The target is a dirigent protein from Musa, the banana genus. Its binding site is a stretch of beta strands bordered by loops, with hydrophobic patches among polar and charged residues.

Target sequence: MASRPSNPSPSLLFLFLFMISSGIAAQKTTHLHFYFHETVRGPDATSIVVASLHKNSSTFGDIHVFDNALRESADPSSKLIGRAQGLATSSSLTDLSALTAINLVFTAGELNGSTLSLFGRVEGVTGPDDRSIVGGSGLFRLARGFALSRTVNISSTGYIVEFDVHVKHYY

The starting design, an 83-residue minibinder with three helices: NEEVEDMKKFLERMMKQVKREMEQKIQRYKDGDNGEEDEKRFKEEMKMANEMLKVLSDMLKGLYENPTEDVLEMVRDHFQVFR

Computed backbone of the complex, before any changes:
């Protein structure tokens, strides 16, 4: 046994390669690129603080909830493709960081009605931040992946954050 | 006013954090083998960080010069650590 090679027959190797090429064992990998638009002031605010002790030397314990637009570009008039609905909690005693839980809800195109579940930590101000895609719905059922994000604009009324999302899924 | 002083400290902390992040990005750029795309990304990151510093600086200036209720509300609304 040890002195003879144990190679699969040519027919078995061909069948295995055929199955791989036909996508029977394949996952899909999808890259999404979009802009998250958060408004924190005024009558059109999409993000609100729902808990705070107002101890301004620290934001620890602050909680905010949001329903932010997802758009094709950093232009506030660009096409709406979905909503980021979730919450963030300031959860570090020492650092500027927060725990985030976000549904990325798609409302346009082939993705309409599908969601991705984003969970993870943001740190600092500018990014990049790397957070987990822990699931999804619709076309993204059983999805796993990651989201890279960075702040691309800050103004007196809000924030714009660029997202690059990489997911593996089966549909 | 204790609230105004705490807001100043918070904005100063945020500005220091942005500057630290810029310095880290500058060091990585200096240490890296940079192509045309790396240079473009670096320049965009520096431009955005400078714009952030400008917004934070203008808020801080408002607190020092004339802390109206509108200025206070603007700063309170930006006390979020997440975007």
């Amino acid at each position: 046994m040890a002195s003879r090679p144990s190679n699969p027959s040519p027919s078995l190797l061909f069948l295995f390669l055929f199955m791989i090429s036909s996508g029977i064992a394949a996952q899909k990998t999808t890259h999404l690129h979009f802009y998250f638009h958060e408004t924190v002031r005024g009558p059109d605010a999409t993000s609100i603080v729902v808990a705070s002790l107002h101890k301004n030397s620290s934001t620890f314990g602050d909680i905010h909830v949001f329903d932010n637009a997802l758009r094709e570009s950093a232009d506030p008039s660009s096409k709406l493709i979905g909503r980021a609905q979730g919450l963030a909690t300031s959860s570090s005693l020492t650092d500027l960081s927060a725990l985030t839980a976000i549904n990325l809800v798609f409302t346009a195109g082939e993705l309409n009605g599908s969601t991705l579940s984003l969970f993870g930590r943001v740190e600092g101000v500018t990014g990049p931040d790397d957070r987990s895609i822990v699931g999804g719905s619709g076309l993204f059922r059983l999805a796993r992946g990651f989201a890279l994000s960075r702040t691309v604009n800050i103004s007196s009324t809000g924030y714009i954050v660029e997202f690059d999302v990489h997911v593996k899924h089966y549909y | 006013n204790e609230e105004v002083e705490d807001m100043k400290k918070f904005l100063e902390r945020m500005m220091k954090q942005v500057k630290r992040e810029m310095e880290q990005k500058i060091q990585r750029y200096k240490d890296g083998d940079n192509g045309e795309e790396d240079e473009k990304r670096f320049k965009e990151e520096m431009k955005m960080a400078n714009e952030m510093l400008k917004v934070l600086s203008d808020m801080l200036k408002g607190l020092y010069e004339n802390p109206t209720e509108d200025v206070l509300e603007m700063v309170r609304d930006h006390f979020q650590v997440f975007r």

All structures and binding outcomes here were predicted by a model, and none was measured experimentally.

## Step 1: M48V

M48V, in binder helix 2, was predicted to stabilize the complex and was carried forward. Methionine had touched target T126, T151 and V152; valine let go of the loop residue T126 and kept the strand contacts. Binder E51 also gained a hydrogen bond to the target's I154 backbone, so a shorter side chain may have let the helix settle against that strand.

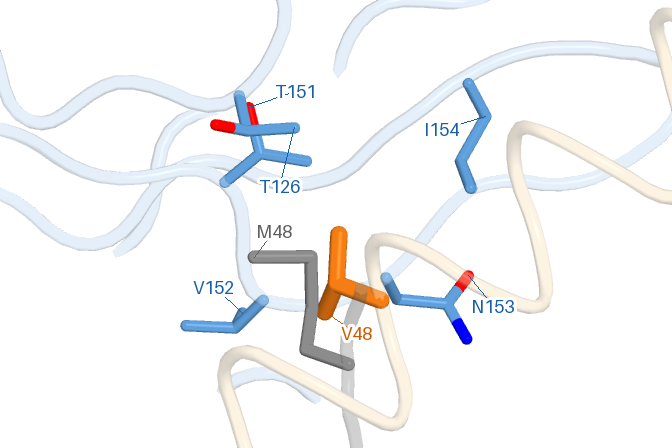
M48V, with the old side chain in gray, the new one in orange, and target residues including T126, T151 and V152 in blue. These views use one predicted model apiece and draw its polar contacts as dashes; the text counts only contacts that most of the models share.

## Step 2: D6E

The modelled interface was about as good with D6E in helix 1, which was not kept. Aspartate lay against target N56 and S57, while the longer glutamate touched only S57, suggesting that the N56 contact contributed little.

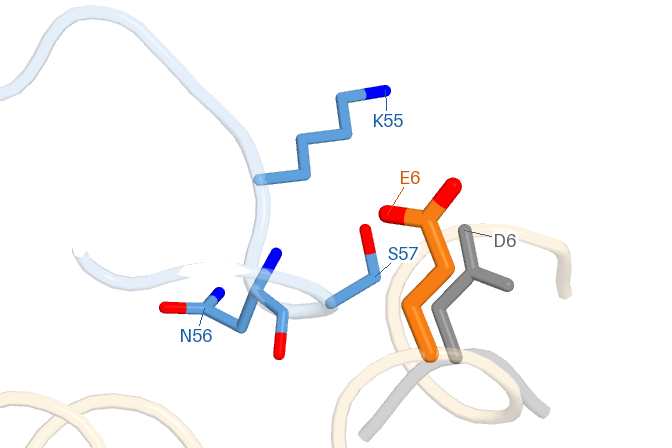
D6E beside target K55, N56 and S57.

## Step 3: R20K

R20K, also in helix 1, was predicted to be harmless but offered no gain. Neither side chain made a lasting contact with the target, and the positive charge was conserved, which probably explains the result.

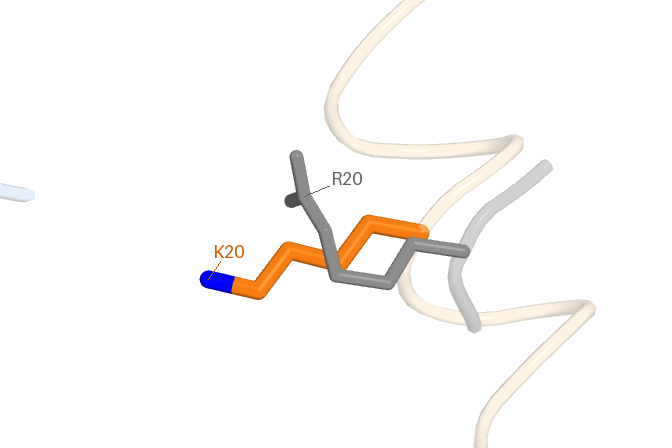
R20K, with no target residue near enough to be drawn.

## Step 4: K25M

Predicted stability hardly changed with K25M in helix 1, so lysine stayed. Its amine had hydrogen-bonded to the backbone of target G127, whereas methionine only grazed target T126. That bond appeared dispensable.

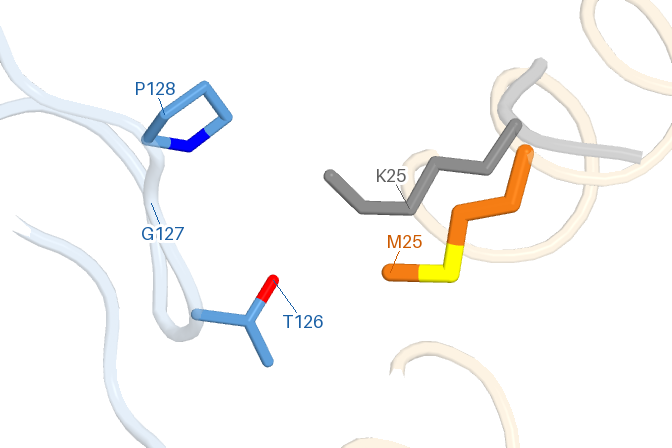
K25M near target T126, G127 and P128.

## Step 5: K25W

K25W was predicted to destabilize the complex and was dropped. Tryptophan lost the bond to target G127 and found no steady partner, while binder Q17 and E21 lost packing against target V125 and G124, respectively. Since methionine had given up the same bond harmlessly, the likelier cause was the bulky ring disturbing how helix 1 met this loop.

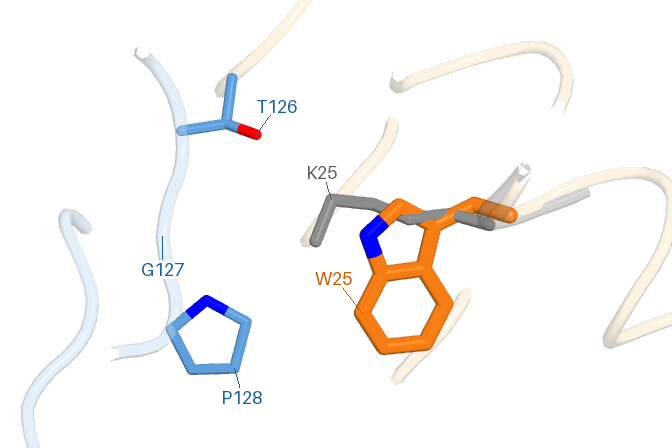
K25W near target T126, G127 and P128.

## Step 6: R83V

At the binder's C-terminus, R83V was predicted to be neutral and was not adopted. Arginine had touched target V122 and hydrogen-bonded to the G124 backbone; valine instead rested against target F36 and F66. The aromatic contacts may have offset what was lost.

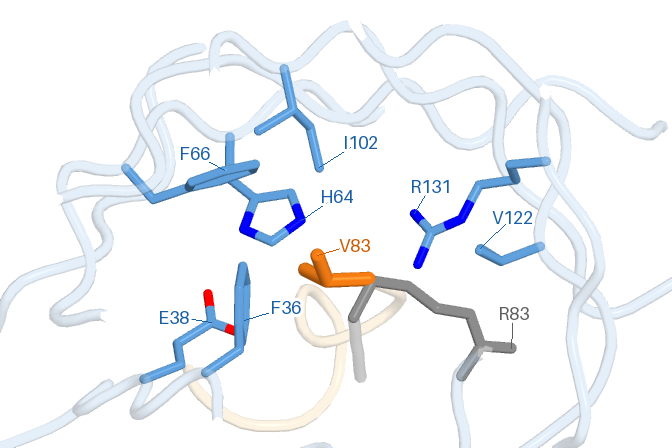
R83V among target residues including F36, F66 and V122.

## Step 7: R83I

R83I left the modelled interface level with that of the best design so far, and arginine remained. Isoleucine traded the same arginine contacts for target F36, E38 and F66. The tail apparently had comparable polar and hydrophobic ways to sit.

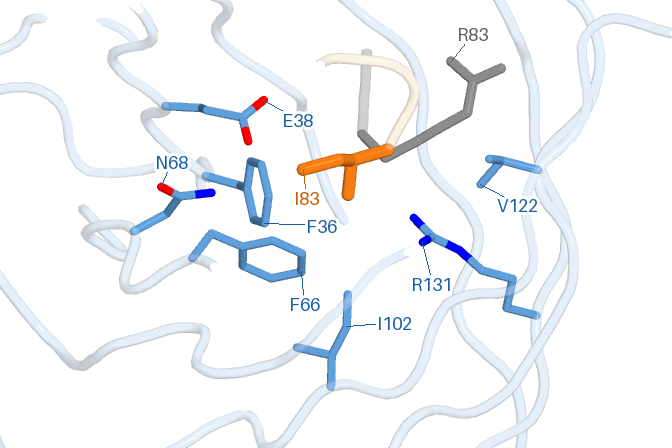
R83I among target residues including F36, E38 and F66.

## Step 8: M52D

With M52D in helix 2, the modelled interface deteriorated sharply, and the mutation was discarded. Methionine had spanned target V125, T126 and I154. Aspartate reached only I154, though it added a hydrogen bond to that residue's backbone. The bond probably could not repay the lost packing and the cost of stripping water from a charge in a hydrophobic patch.

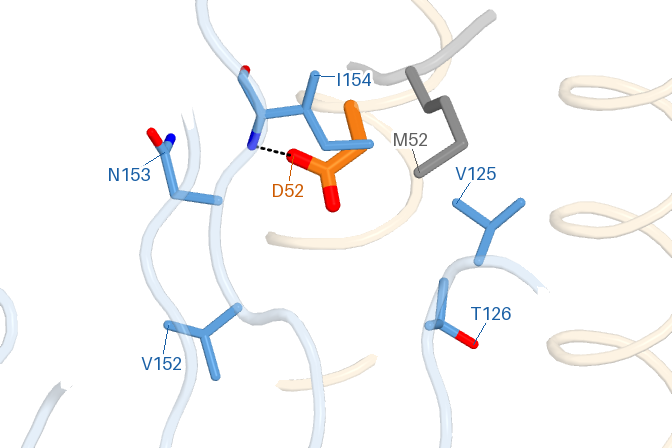
M52D with target V125, T126 and V152 to I154.

## Step 9: E51Q

E51Q, in helix 2, was predicted to be helpful and joined M48V in the best design so far. Glutamine retained a hydrogen bond to the target's I154 backbone and also nestled against that residue. A neutral amide, able to donate as well as accept, plausibly suits an exposed backbone better than a carboxylate does. The binder's tail also gained contacts with target L96, F36 and E38.

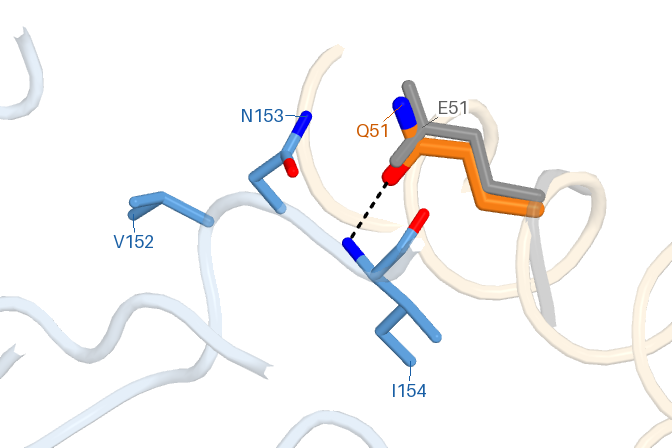
E51Q beside target V152, N153 and I154.

## Step 10: M14V

M14V in helix 1 was predicted to be harmful, so methionine stayed. Both side chains touched target L96, but binder Q17 lost its own L96 contact. The contacts explain this only partly; valine's shorter reach or weaker preference for helices may have mattered.

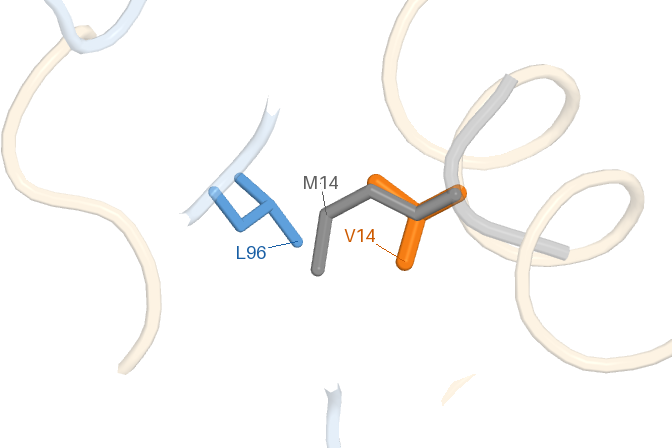
M14V next to target L96.

## Step 11: F79R

The modelled interface improved with F79R in helix 3, and the mutation was carried forward. Phenylalanine had leaned on target N56 and T59. Arginine formed a salt bridge with target D62, hydrogen-bonded to S52 and the S58 backbone, and lay against H54. This polar corner seemed better served by a charged hydrogen-bond donor than by a nonpolar ring.

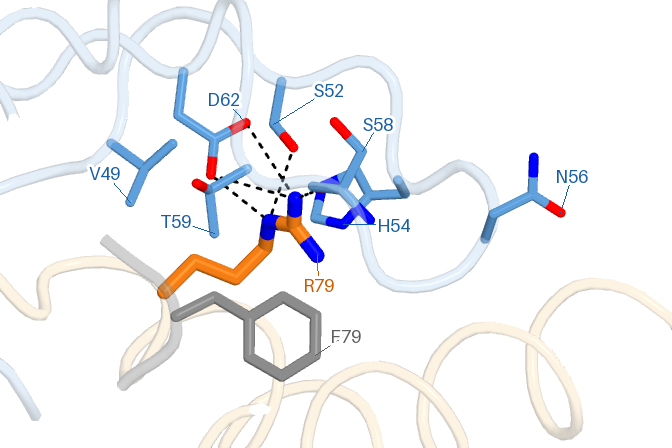
F79R with target residues including S52, H54, S58 and D62.

## Step 12: D77W

D77W, in helix 3, was predicted to destabilize the complex and was set aside. Tryptophan touched target V40, R41 and I48 but gave up aspartate's salt bridge to R41, and helix 2 lost contacts with target I154 and Y159. The larger local footprint apparently did not make up for these losses.

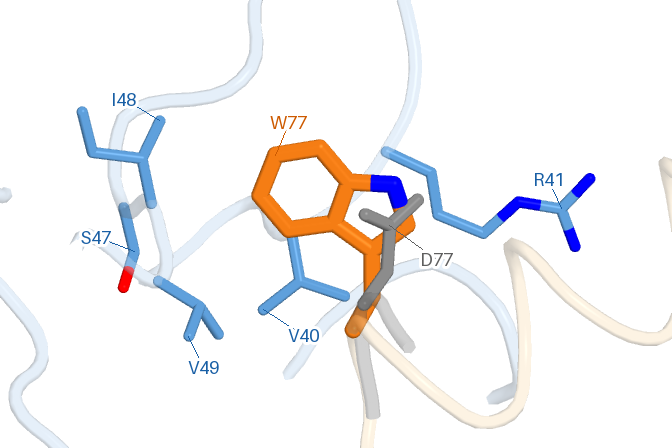
D77W with target residues including V40, R41 and I48.

## Step 13: M74F

M74F in helix 3 made no appreciable difference to predicted stability and was not kept. Phenylalanine preserved methionine's contact with target R41 and added S156. Meanwhile, binder Q80 exchanged hydrogen bonding with target S47 for S90, so gains and losses may have cancelled.

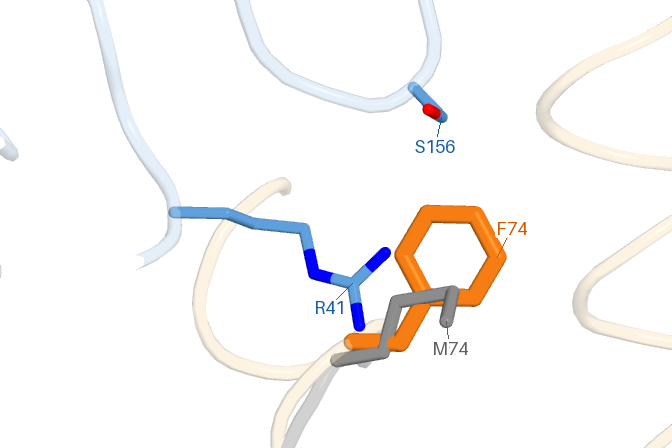
M74F with target R41 and S156.

## Step 14: R79L

The modelled interface deteriorated with R79L, and arginine was retained. Leucine merely brushed target T59, losing the salt bridge to D62, the hydrogen bonds to S52 and S58, and the H54 contact. With both phenylalanine and leucine trailing arginine, polar interactions looked like the source of its advantage.

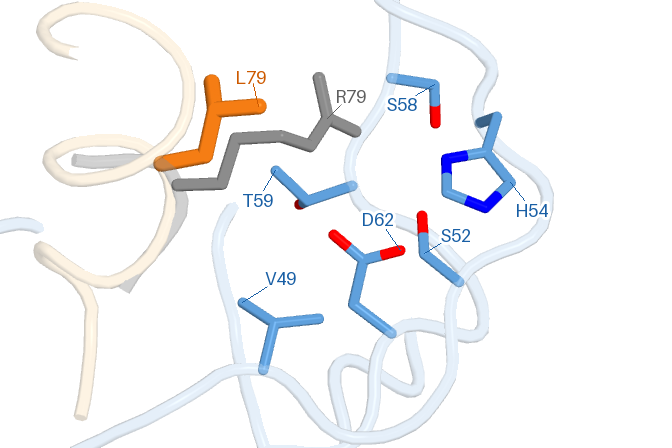
R79L with target residues including S52, T59 and D62.

## Step 15: K9Y

K9Y in helix 1 was predicted to be harmless, without earning a place in the design. Lysine and tyrosine both rested on target S57, suggesting that this contact depended little on charge or shape.

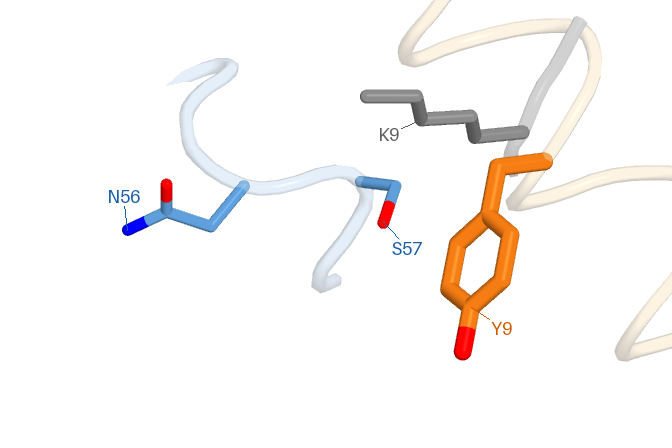
K9Y beside target N56 and S57.

## Step 16: Q51F

Q51F was predicted to destabilize the complex severely and was rejected. Phenylalanine still touched target I154 but could not hydrogen-bond to its backbone, as both glutamate and glutamine had. Binder V48, M52 and V55 also lost contacts with target I154, Y159 and S155, respectively, as though the ring had pried helix 2 away.

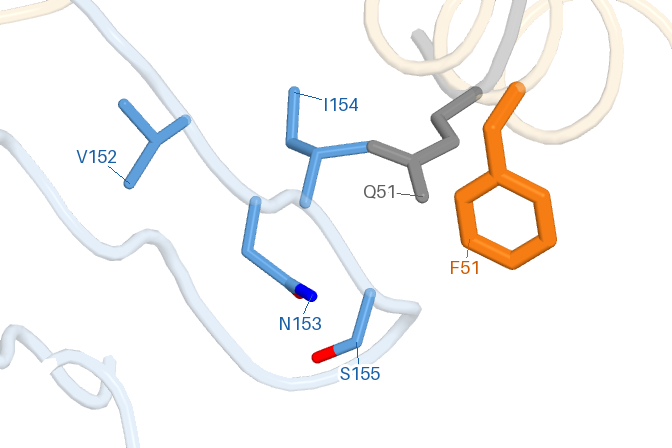
Q51F beside target V152 to S155.

## What this target wants

The best design overall combined M48V, E51Q and F79R. Its predicted complex was far better than the starting one, and its interface was modelled with confidence.

Final sequence: NEEVEDMKKFLERMMKQVKREMEQKIQRYKDGDNGEEDEKRFKEEMKVANQMLKVLSDMLKGLYENPTEDVLEMVRDHRQVFR

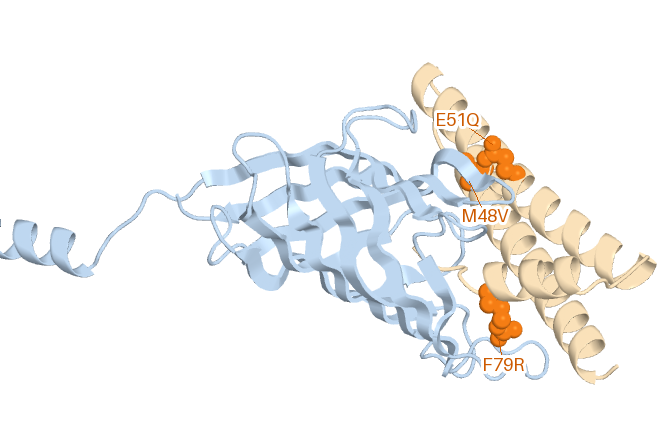
The whole final complex, with the target in pale blue, the binder in pale orange and the side chains that differ from the start as orange spheres.

Along the target strand around I154, the predictions favored a close-fitting helix 2: compact valine at binder position 48, a neutral hydrogen-bonding amide at 51, and hydrophobic methionine at 52. On helix 3 they favored complementary charges, with binder R79 facing target D62 and binder D77 facing target R41. On helix 1, methionine at 14 was preferred to valine against target L96.

Binder E21, H78, Q80 and F82 also made extensive contacts in the final model, but were never mutated, so their preferences remain untested. Binder positions 6, 9, 20, 74 and 83 tolerated the replacements tried, and 25 accepted methionine.

The predictions argued against aspartate at binder position 52, bulky aromatics at 25, 51 or 77, and nonpolar side chains at 79. Overall, they favored matching each patch's size and polarity over adding hydrophobic bulk.